# Nanobody mutations against the Aeromonas lipoprotein YfhG

Target, the YfhG lipoprotein from Aeromonas: MLCTSLLLGGCSLLGGVNTEPTPAMLAARQSDSLQALLLRMQYGNWLLGSRPQQRDQERQRLRGQSDLDNRLNLAMVNSHPDEPVARRKAALDTIEDLLPEASLDEQAYLRSWLSLSHAQLEASPATAEVRRLQARIRDLEAKIAKLTVIDDQINQRSQSGPSQPGT

Starting nanobody, numbered sequentially along the chain: QVQLVESGGGLVQPGGSLRLSCAASGFTLVRYIMTWVRQAPGKGPEWIATILFGDAKRYADSTKGRFTISRDNAKNTLYLQMTSLKPEDTALYYCARALILSDDSVMDLYRGPGTQVTVSS

Computed backbone of the complex, before any changes:
Amino acid sequence: MLCTSLLLGGCSLLGGVNTEPTPAMLAARQSDSLQALLLRMQYGNWLLGSRPQQRDQERQRLRGQSDLDNRLNLAMVNSHPDEPVARRKAALDTIEDLLPEASLDEQAYLRSWLSLSHAQLEASPATAEVRRLQARIRDLEAKIAKLTVIDDQINQRSQSGPSQPGT
Amino acid sequence: QVQLVESGGGLVQPGGSLRLSCAASGFTLVRYIMTWVRQAPGKGPEWIATILFGDAKRYADSTKGRFTISRDNAKNTLYLQMTSLKPEDTALYYCARALILSDDSVMDLYRGPGTQVTVSS
């Protein structure tokens, strides 16, 4: 029998205790940010191989938990590619909203998770078209917000307020 | 500060039972991979059991069917229920907050000082 991953709960057995830590491993013991990243990556790996019943149980465990890590865990569970499309879309929006609160190292991983998840959503033709239109709307909204910030900065310096559409 | 404190060890006769506890403070253990490791005199550390994401549980072959890992999230405490104890189970048992490496080995990030289990007739 071929076993592929310990984190996914298959037929894999753990291979023992690491007794010769590398300098990178020792650095992980001393860095909360690196530990958070490594745990986030291992959570994502488990989640990608999870069955629907495991995700239901995890959602129940996470219900009512308000700290950042549990909110990110719940959003990741709901963004799994086998979840209903509406749930996945709402979950990805939640991850984007929470992203600035995560450590910089976790942000790098979560951006990759978002990119992969959006690509998987686009693979469905109907979903891909809706997402294309929504991305266009968000892009336009971001440009409008950028112009508002620039306009506020210019007015504070008492210069003629140049209009810079599309910045 | 992160702290793990084990208890519940002691001297027990072969065939007996013990329940080890690992009280966690400074973090919420449910968010982490938690593991039990033992070390007998003159031997390297031996992985015993791990509770993974989604409450998945894995056991070493040497203790499978005799030991059960569990946790109580309200008490922030990890447990190892040991039954049918044998003299070869004599060791220092410690819990650890851990990662699983790509070679499937366990790397402890934080470990407790351990509790001694001695099985002898």

Every structure and outcome here is a computed prediction, and none is a lab measurement.

## Tyr32 to His

Does changing the binder's Tyr32 to His favour binding or disfavour it?

Prediction: Neither, it seems. This CDR1 tyrosine rests against the target's Leu39, and histidine does the same, so either ring appears adequate. The binder shifts, bringing its Phe53 onto target Leu39 and taking its Trp47 off target Leu14. The starting design remains the running best.

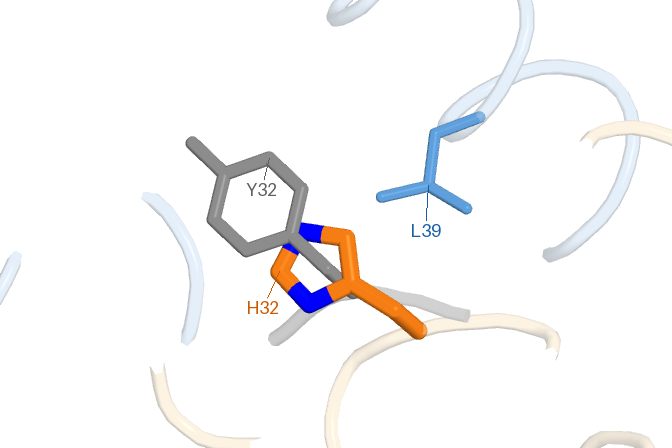
Binder Tyr32 to His beside target Leu39, with the old side chain in gray, the new one in orange and the target in blue. Only one of the repeated predictions is pictured each time, with dashes for its possible hydrogen bonds; the discussion ignores those that don't recur across predictions.

## Gly54 to Glu

Is Gly54 to Glu, in the binder's CDR2, an upgrade?

Prediction: No, a large downgrade. The glycine only grazes the target's Trp46, Glu58 and Arg61, and the mutant cannot be placed reliably on the target. A likely reason is that there is little room for a long side chain, especially one bringing negative charge near target Glu58. Glycine stays.

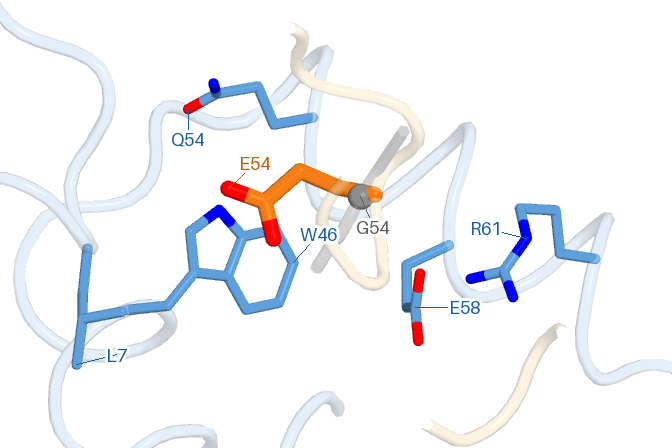
Gly54 to Glu, laid onto the earlier design's pose, with target Trp46, Gln54, Glu58 and Arg61.

## Arg58 to Tyr

Can the binder mutation Arg58 to Tyr be regarded as beneficial for engagement of the target?

Prediction: No, it is highly detrimental. This CDR2 arginine makes only glancing contact with the target's Leu6, Leu8 and Gly9, yet with tyrosine no dependable binding position emerges. Such light contacts do not explain so large a loss. Arginine is retained.

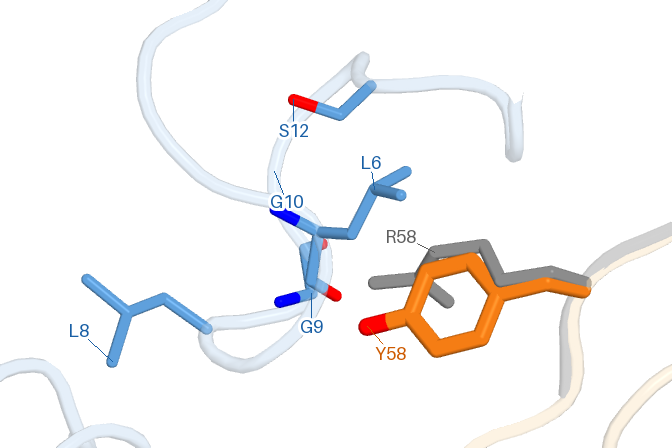
Arg58 to Tyr, overlaid on the earlier design's pose, with target Leu6, Leu8 and Gly9.

## Leu99 to Val

Relative to the running best, would Leu99 to Val in the binder's CDR3 be expected to raise or lower binding?

Prediction: Lower it, most likely. Leucine lies across the target's helical residues Leu38, Leu39 and Gln42, whereas valine reaches only Leu39. Valine is still hydrophobic, but is probably too short to cover this patch. New contacts from binder Val30 to target Arg61 and binder Ser105 to target Asn18 do not make up the difference, and leucine stays.

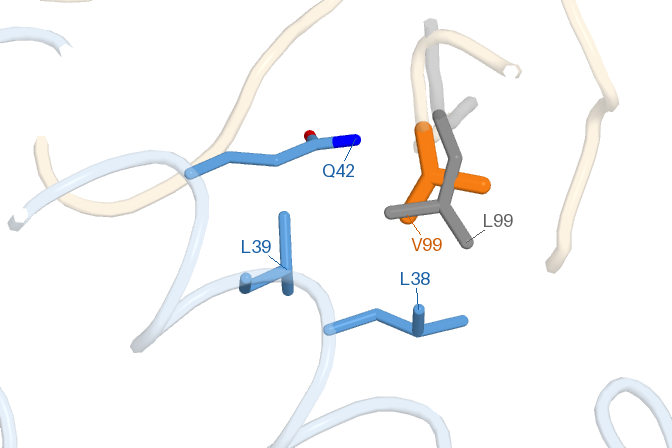
Leu99 to Val, with target Leu38, Leu39 and Gln42.

## Ala98 to Leu

Is the nanobody's Ala98 to Leu mutant a poorer binder than the running best?

Prediction: Yes, a much poorer binder. This CDR3 alanine scarcely meets the target's Leu39, and the mutant has no trustworthy modelled complex. The larger side chain may crowd the binder's own structure and disturb the loop, though no contact shows this. The mutation is dropped.

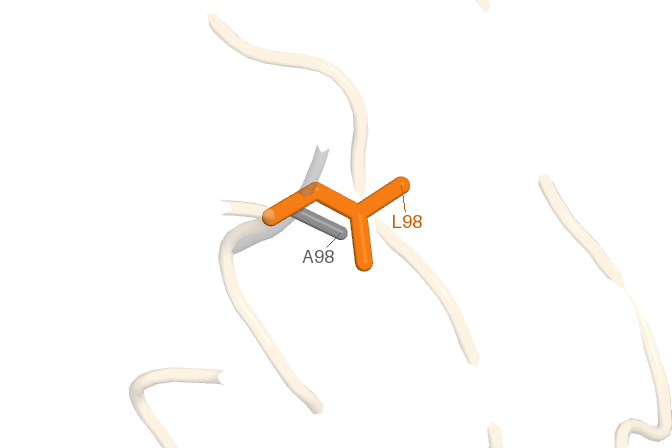
Ala98 to Leu, laid onto the earlier design's pose, with no target residue near enough to draw.

## Leu99 to Tyr

Claim: the nanobody's Leu99 to Tyr mutant and the running best bind the target about equally. True or false?

Prediction: True, about equally. Tyrosine keeps the contacts with target Leu38 and Gln42 but gives up Leu39. The binder's Leu109 now meets that leucine and adds a backbone hydrogen bond to target Gln35, while binder Ser105 touches target Asn18. Taken with the valine result, this suggests that position 99 needs reach more than a particular shape. The running best keeps leucine.

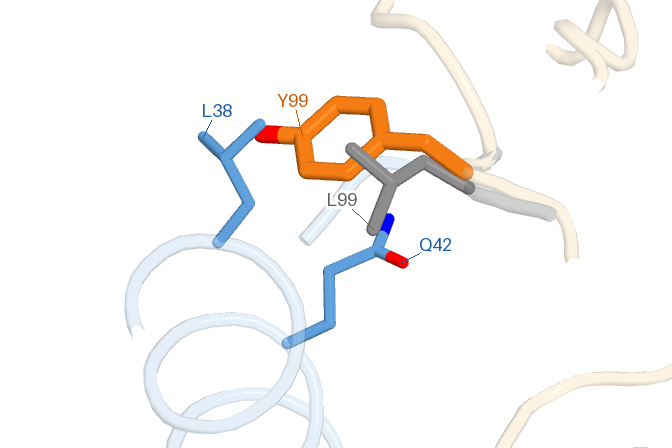
Leu99 to Tyr, with the old binder laid onto the new pose, beside target Leu38 and Gln42.

## Tyr110 to Leu

Does Tyr110 to Leu, in the binder's CDR3, favour binding or disfavour it?

Prediction: Neither, it seems. Neither side chain holds a consistent contact with the target, which may be why the exchange is tolerated. Elsewhere, binder Val30 settles against target Arg61 and Gln65, and binder Arg71 against target Arg61, without a net benefit. The mutation is not carried forward.

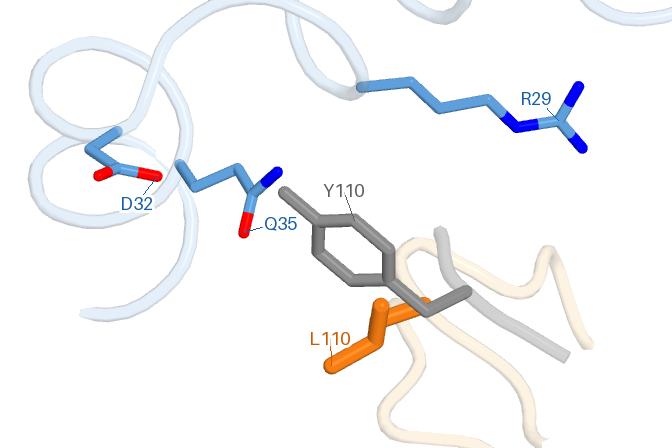
Tyr110 to Leu, with target Arg29, Asp32 and Gln35.

## Phe53 to Pro

Is Phe53 to Pro, in the binder's CDR2, an upgrade?

Prediction: No, a severe downgrade. The phenylalanine nestles against the target's Gln42, Tyr43 and Trp46, a helical surface whose aromatic rings suit another ring. With proline, the binder finds no convincing placement. Losing the large aromatic side chain is a plausible cause, and proline may also constrain the loop's backbone. Phenylalanine stays.

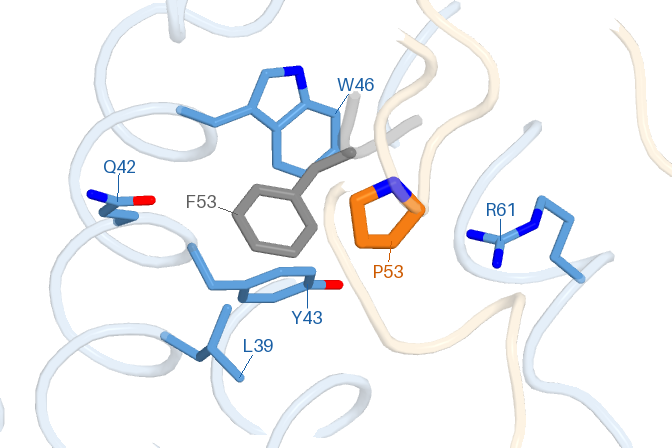
Phe53 to Pro, superimposed on the earlier design's pose, with target Gln42, Tyr43 and Trp46.

## Val30 to Ser

Can Val30 to Ser, in the binder's CDR1, be regarded as beneficial for engagement of the target?

Prediction: Yes, it is beneficial. Valine merely brushes the target's Arg61, whereas serine makes a backbone hydrogen bond to it and also hydrogen bonds to target Asn70. A small hydroxyl side chain probably suits this polar patch better than a branched hydrocarbon.

The pose changes too. Binder Arg31 hydrogen bonds to the backbone of target Ala36, binder Asn73 meets target Gln65, and binder Met107 meets target Pro21, while the binder's framework residues Val37 and Pro45 leave target Val17. This mutant becomes the running best.

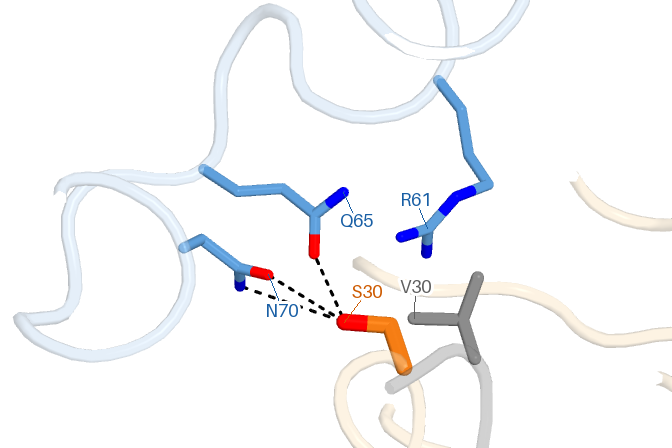
Val30 to Ser, with target Arg61, Gln65 and Asn70.

## Phe53 to Gln

Relative to the running best, would changing the binder's Phe53 to Gln be expected to raise or lower binding?

Prediction: Lower it, most likely, and by a lot. In place of the ring's fit against target Gln42, Tyr43 and Trp46, there is no reliable arrangement of the complex. Glutamine lacks proline's backbone constraint and still fares badly, so the simplest reading of both mutants is that this surface needs a large hydrophobic side chain. Phenylalanine is kept.

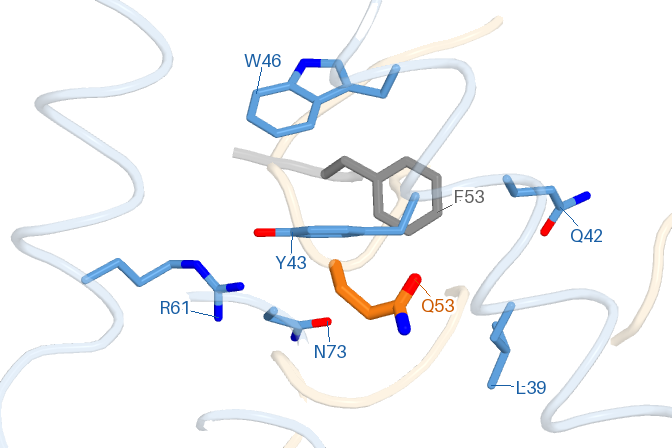
Phe53 to Gln, with target Leu39, Gln42, Tyr43 and Trp46.

## Ile100 to Leu

Is the nanobody's Ile100 to Leu mutant a poorer binder than the running best?

Prediction: Yes, a poorer binder. Both residues make the same backbone hydrogen bond from CDR3 to target Gln42, so the visible differences lie elsewhere. Binder Val37 and Pro45 return to target Val17, but binder Ser30 loses its bond to target Asn70 and binder Arg31 parts from target Ala36. Isoleucine branches closer to the backbone and may help hold the loop in a useful shape. It stays.

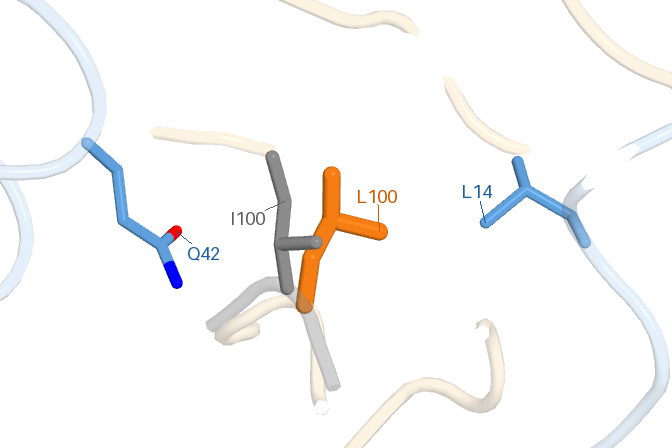
Ile100 to Leu, with target Leu14 and Gln42.

## Leu101 to Phe

Claim: the nanobody's Leu101 to Phe mutant and the running best bind the target about equally. True or false?

Prediction: False; the mutant binds far worse. Either side chain at this CDR3 position leans on the target's Met25. With phenylalanine, however, the binder moves, its Ser30 losing target Asn70 and its Arg31 losing target Ala36. The rigid, bulkier ring may fit against the methionine only at a cost to the rest of the interface. Leucine is retained.

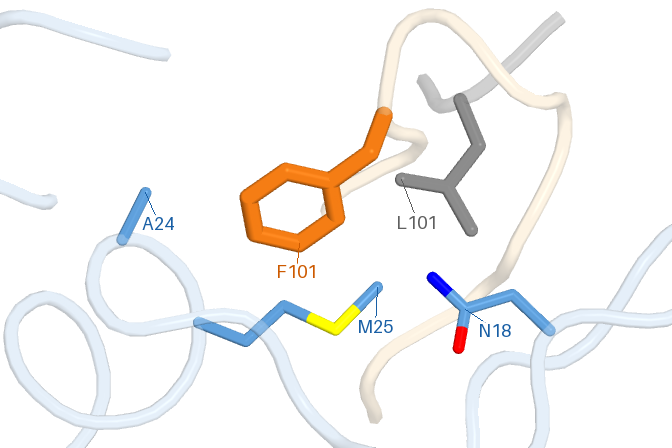
Leu101 to Phe, with target Asn18, Ala24 and Met25.

## Ala56 to Thr

Does Ala56 to Thr, in the binder's CDR2, favour binding or disfavour it?

Prediction: Favours it. Alanine has no lasting contact with the target, while threonine hydrogen bonds to target Trp46 and Gln54. Its hydroxyl can partner an indole NH and an amide, which probably accounts for the gain.

The binder also resettles. Its Ser30 adds a hydrogen bond and closer packing with target Arg61, and its Arg31 gains a salt bridge to target Asp67, while their respective links to target Asn70 and Ala36 disappear. Thr56 joins Ser30 in the running best.

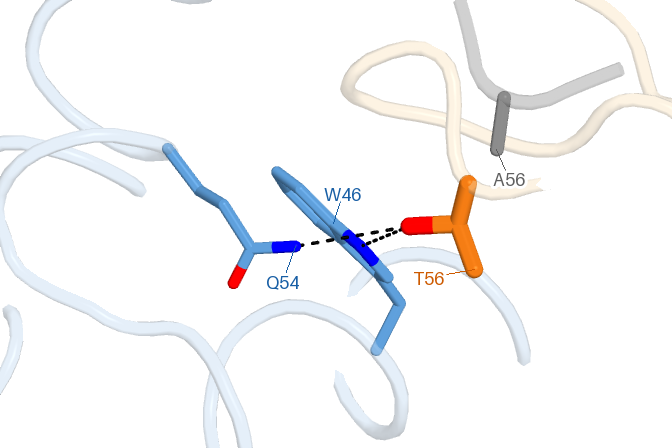
Ala56 to Thr, with target Trp46 and Gln54.

## Leu109 to Trp

Is Leu109 to Trp, in the binder's CDR3, an upgrade?

Prediction: No, a large downgrade. Leucine sits against target Arg29 and Gln35, and tryptophan extends this to Ala28 and Leu38. The pose shifts, restoring the binder's framework contacts with target Val17 and Thr19. However, binder Thr56 loses its bonds to target Trp46 and Gln54, and binder Ser30 its packing against target Arg61. The large ring seems to gain local contact by levering the binder away from more valuable interactions. Leucine stays.

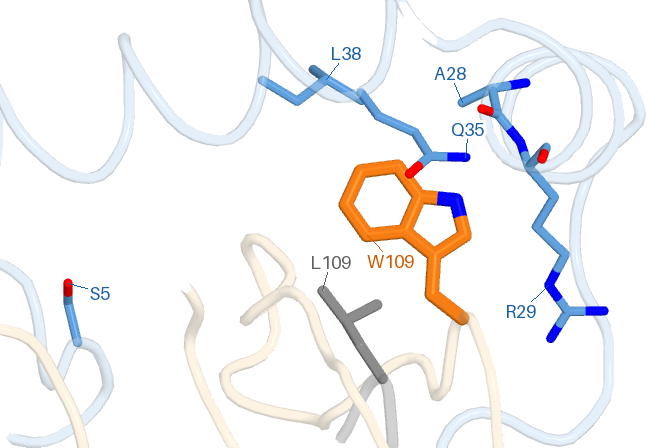
Leu109 to Trp, with target Ala28, Arg29, Gln35 and Leu38.

## Tyr110 to Lys

Can the binder mutation Tyr110 to Lys be regarded as beneficial for engagement of the target?

Prediction: No, it is strongly detrimental. Neither residue engages the target consistently, so direct contacts offer no explanation. The binder moves, losing the bond from its Thr56 to target Trp46, along with packing from its Ser30 to target Arg61 and its Ile100 to target Gln42. Since leucine is tolerated here in the starting design, the position may need an uncharged, fairly hydrophobic residue to support CDR3. Tyrosine is kept.

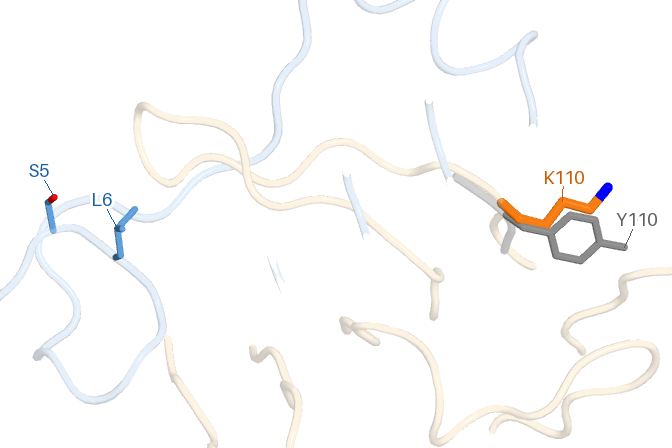
Tyr110 to Lys, with target Ser5 and Leu6.

## Leu109 to Gln

Relative to the running best, would changing the binder's Leu109 to Gln be expected to raise or lower binding?

Prediction: Lower it sharply, most likely. Glutamine still touches target Gln35 but loses leucine's contact with target Arg29, and the pose changes. Arginine has a hydrocarbon stem that may favour a nonpolar neighbour. With tryptophan also faring badly, position 109 appears to need both hydrophobicity and moderate size. The running best is unchanged.

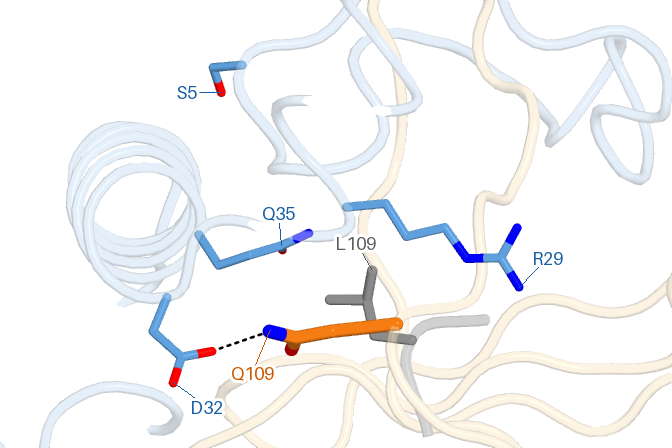
Leu109 to Gln, with target Arg29, Asp32 and Gln35.

## Asp108 to Val

Is the nanobody's Asp108 to Val mutant a poorer binder than the running best?

Prediction: No, it is a better binder. This CDR3 aspartate forms a salt bridge and a backbone hydrogen bond with target Arg29. Valine keeps only the backbone bond, in a shifted pose, so the contacts alone do not explain the gain. One possibility is that stripping water from the carboxylate costs more than the salt bridge repays. Val108 is carried into the running best.

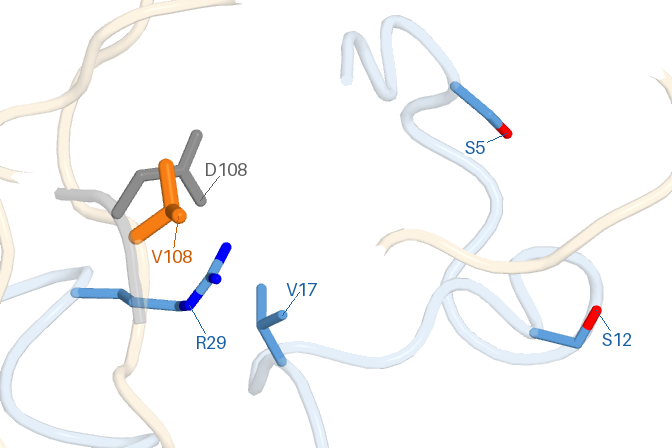
Asp108 to Val, with target Val17 and Arg29.

## Ser105 to Met

Claim: the nanobody's Ser105 to Met mutant and the running best bind the target about equally. True or false?

Prediction: False; the mutant binds worse. The CDR3 serine just skims target Val17, while methionine lies against target Gly16 and Asn18. Binder Trp47 and Asp104 gain backbone hydrogen bonds to target Gly15 and Gly16 respectively, but binder Ile100 loses its packing against target Gln42. Extra contact with this glycine-rich, probably flexible loop may be worth less than a close fit on the helix. Serine stays.

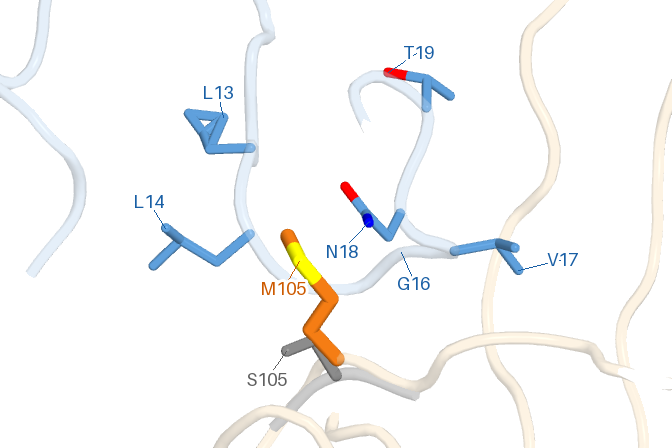
Ser105 to Met, with target Gly16, Val17 and Asn18.

## Val30 to Ser, Ala56 to Thr and Asp108 to Val together

The best design of the series carries these three mutations. It is predicted to bind far better than the starting design, and its interface is modelled with confidence.

Its sequence: QVQLVESGGGLVQPGGSLRLSCAASGFTLSRYIMTWVRQAPGKGPEWIATILFGDTKRYADSTKGRFTISRDNAKNTLYLQMTSLKPEDTALYYCARALILSDDSVMVLYRGPGTQVTVSS

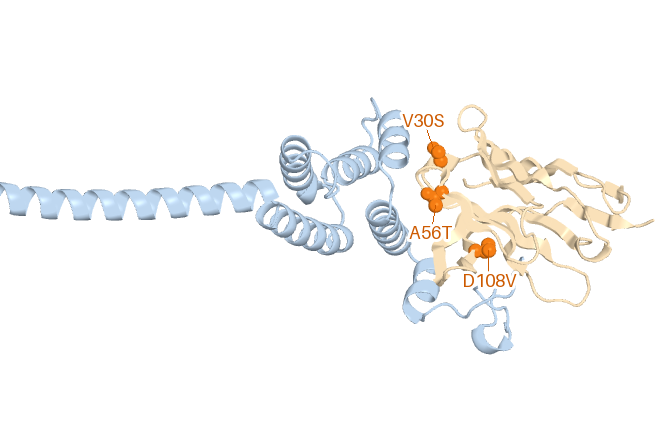
The whole final complex, with the target in pale blue, the binder in pale orange and the side chains that differ from the start as orange spheres.

## What does YfhG want from a binder?

The predictions favour hydrophobic side chains of the appropriate size against the target's helices. Binder position 53 does best with phenylalanine against target Leu39, Tyr43 and Trp46. Position 99 needs the reach of leucine or tyrosine to meet target Leu38 and Gln42, and either tyrosine or histidine serves at position 32, beside target Leu39. Leucine is preferred at position 101, against target Met25, and at position 109, against target Arg29 and Gln35.

Around this core, they favour small hydrogen-bonding residues: binder Ser30 for target Arg61, and binder Thr56 for target Trp46 and Gln54. Binder Arg31 pairs with target Asp67 and Asp69, though no mutant tests it. Binder positions 100 and 108 make backbone hydrogen bonds to target Gln42 and Arg29 respectively, with isoleucine preferred to leucine at the first and valine to aspartate at the second.

The predictions disfavour enlarging the binder's Gly54 to glutamate or Ala98 to leucine, putting aromatic rings at 101 or 109, and placing proline at 53 or glutamine at 53 or 109. They also count against valine at 99, methionine at 105, tyrosine at 58 and lysine at 110, even though the last two positions have little contact with the target. Across these models, extra contacts do not ensure better binding, so each mutation is best judged by its effect on the whole interface.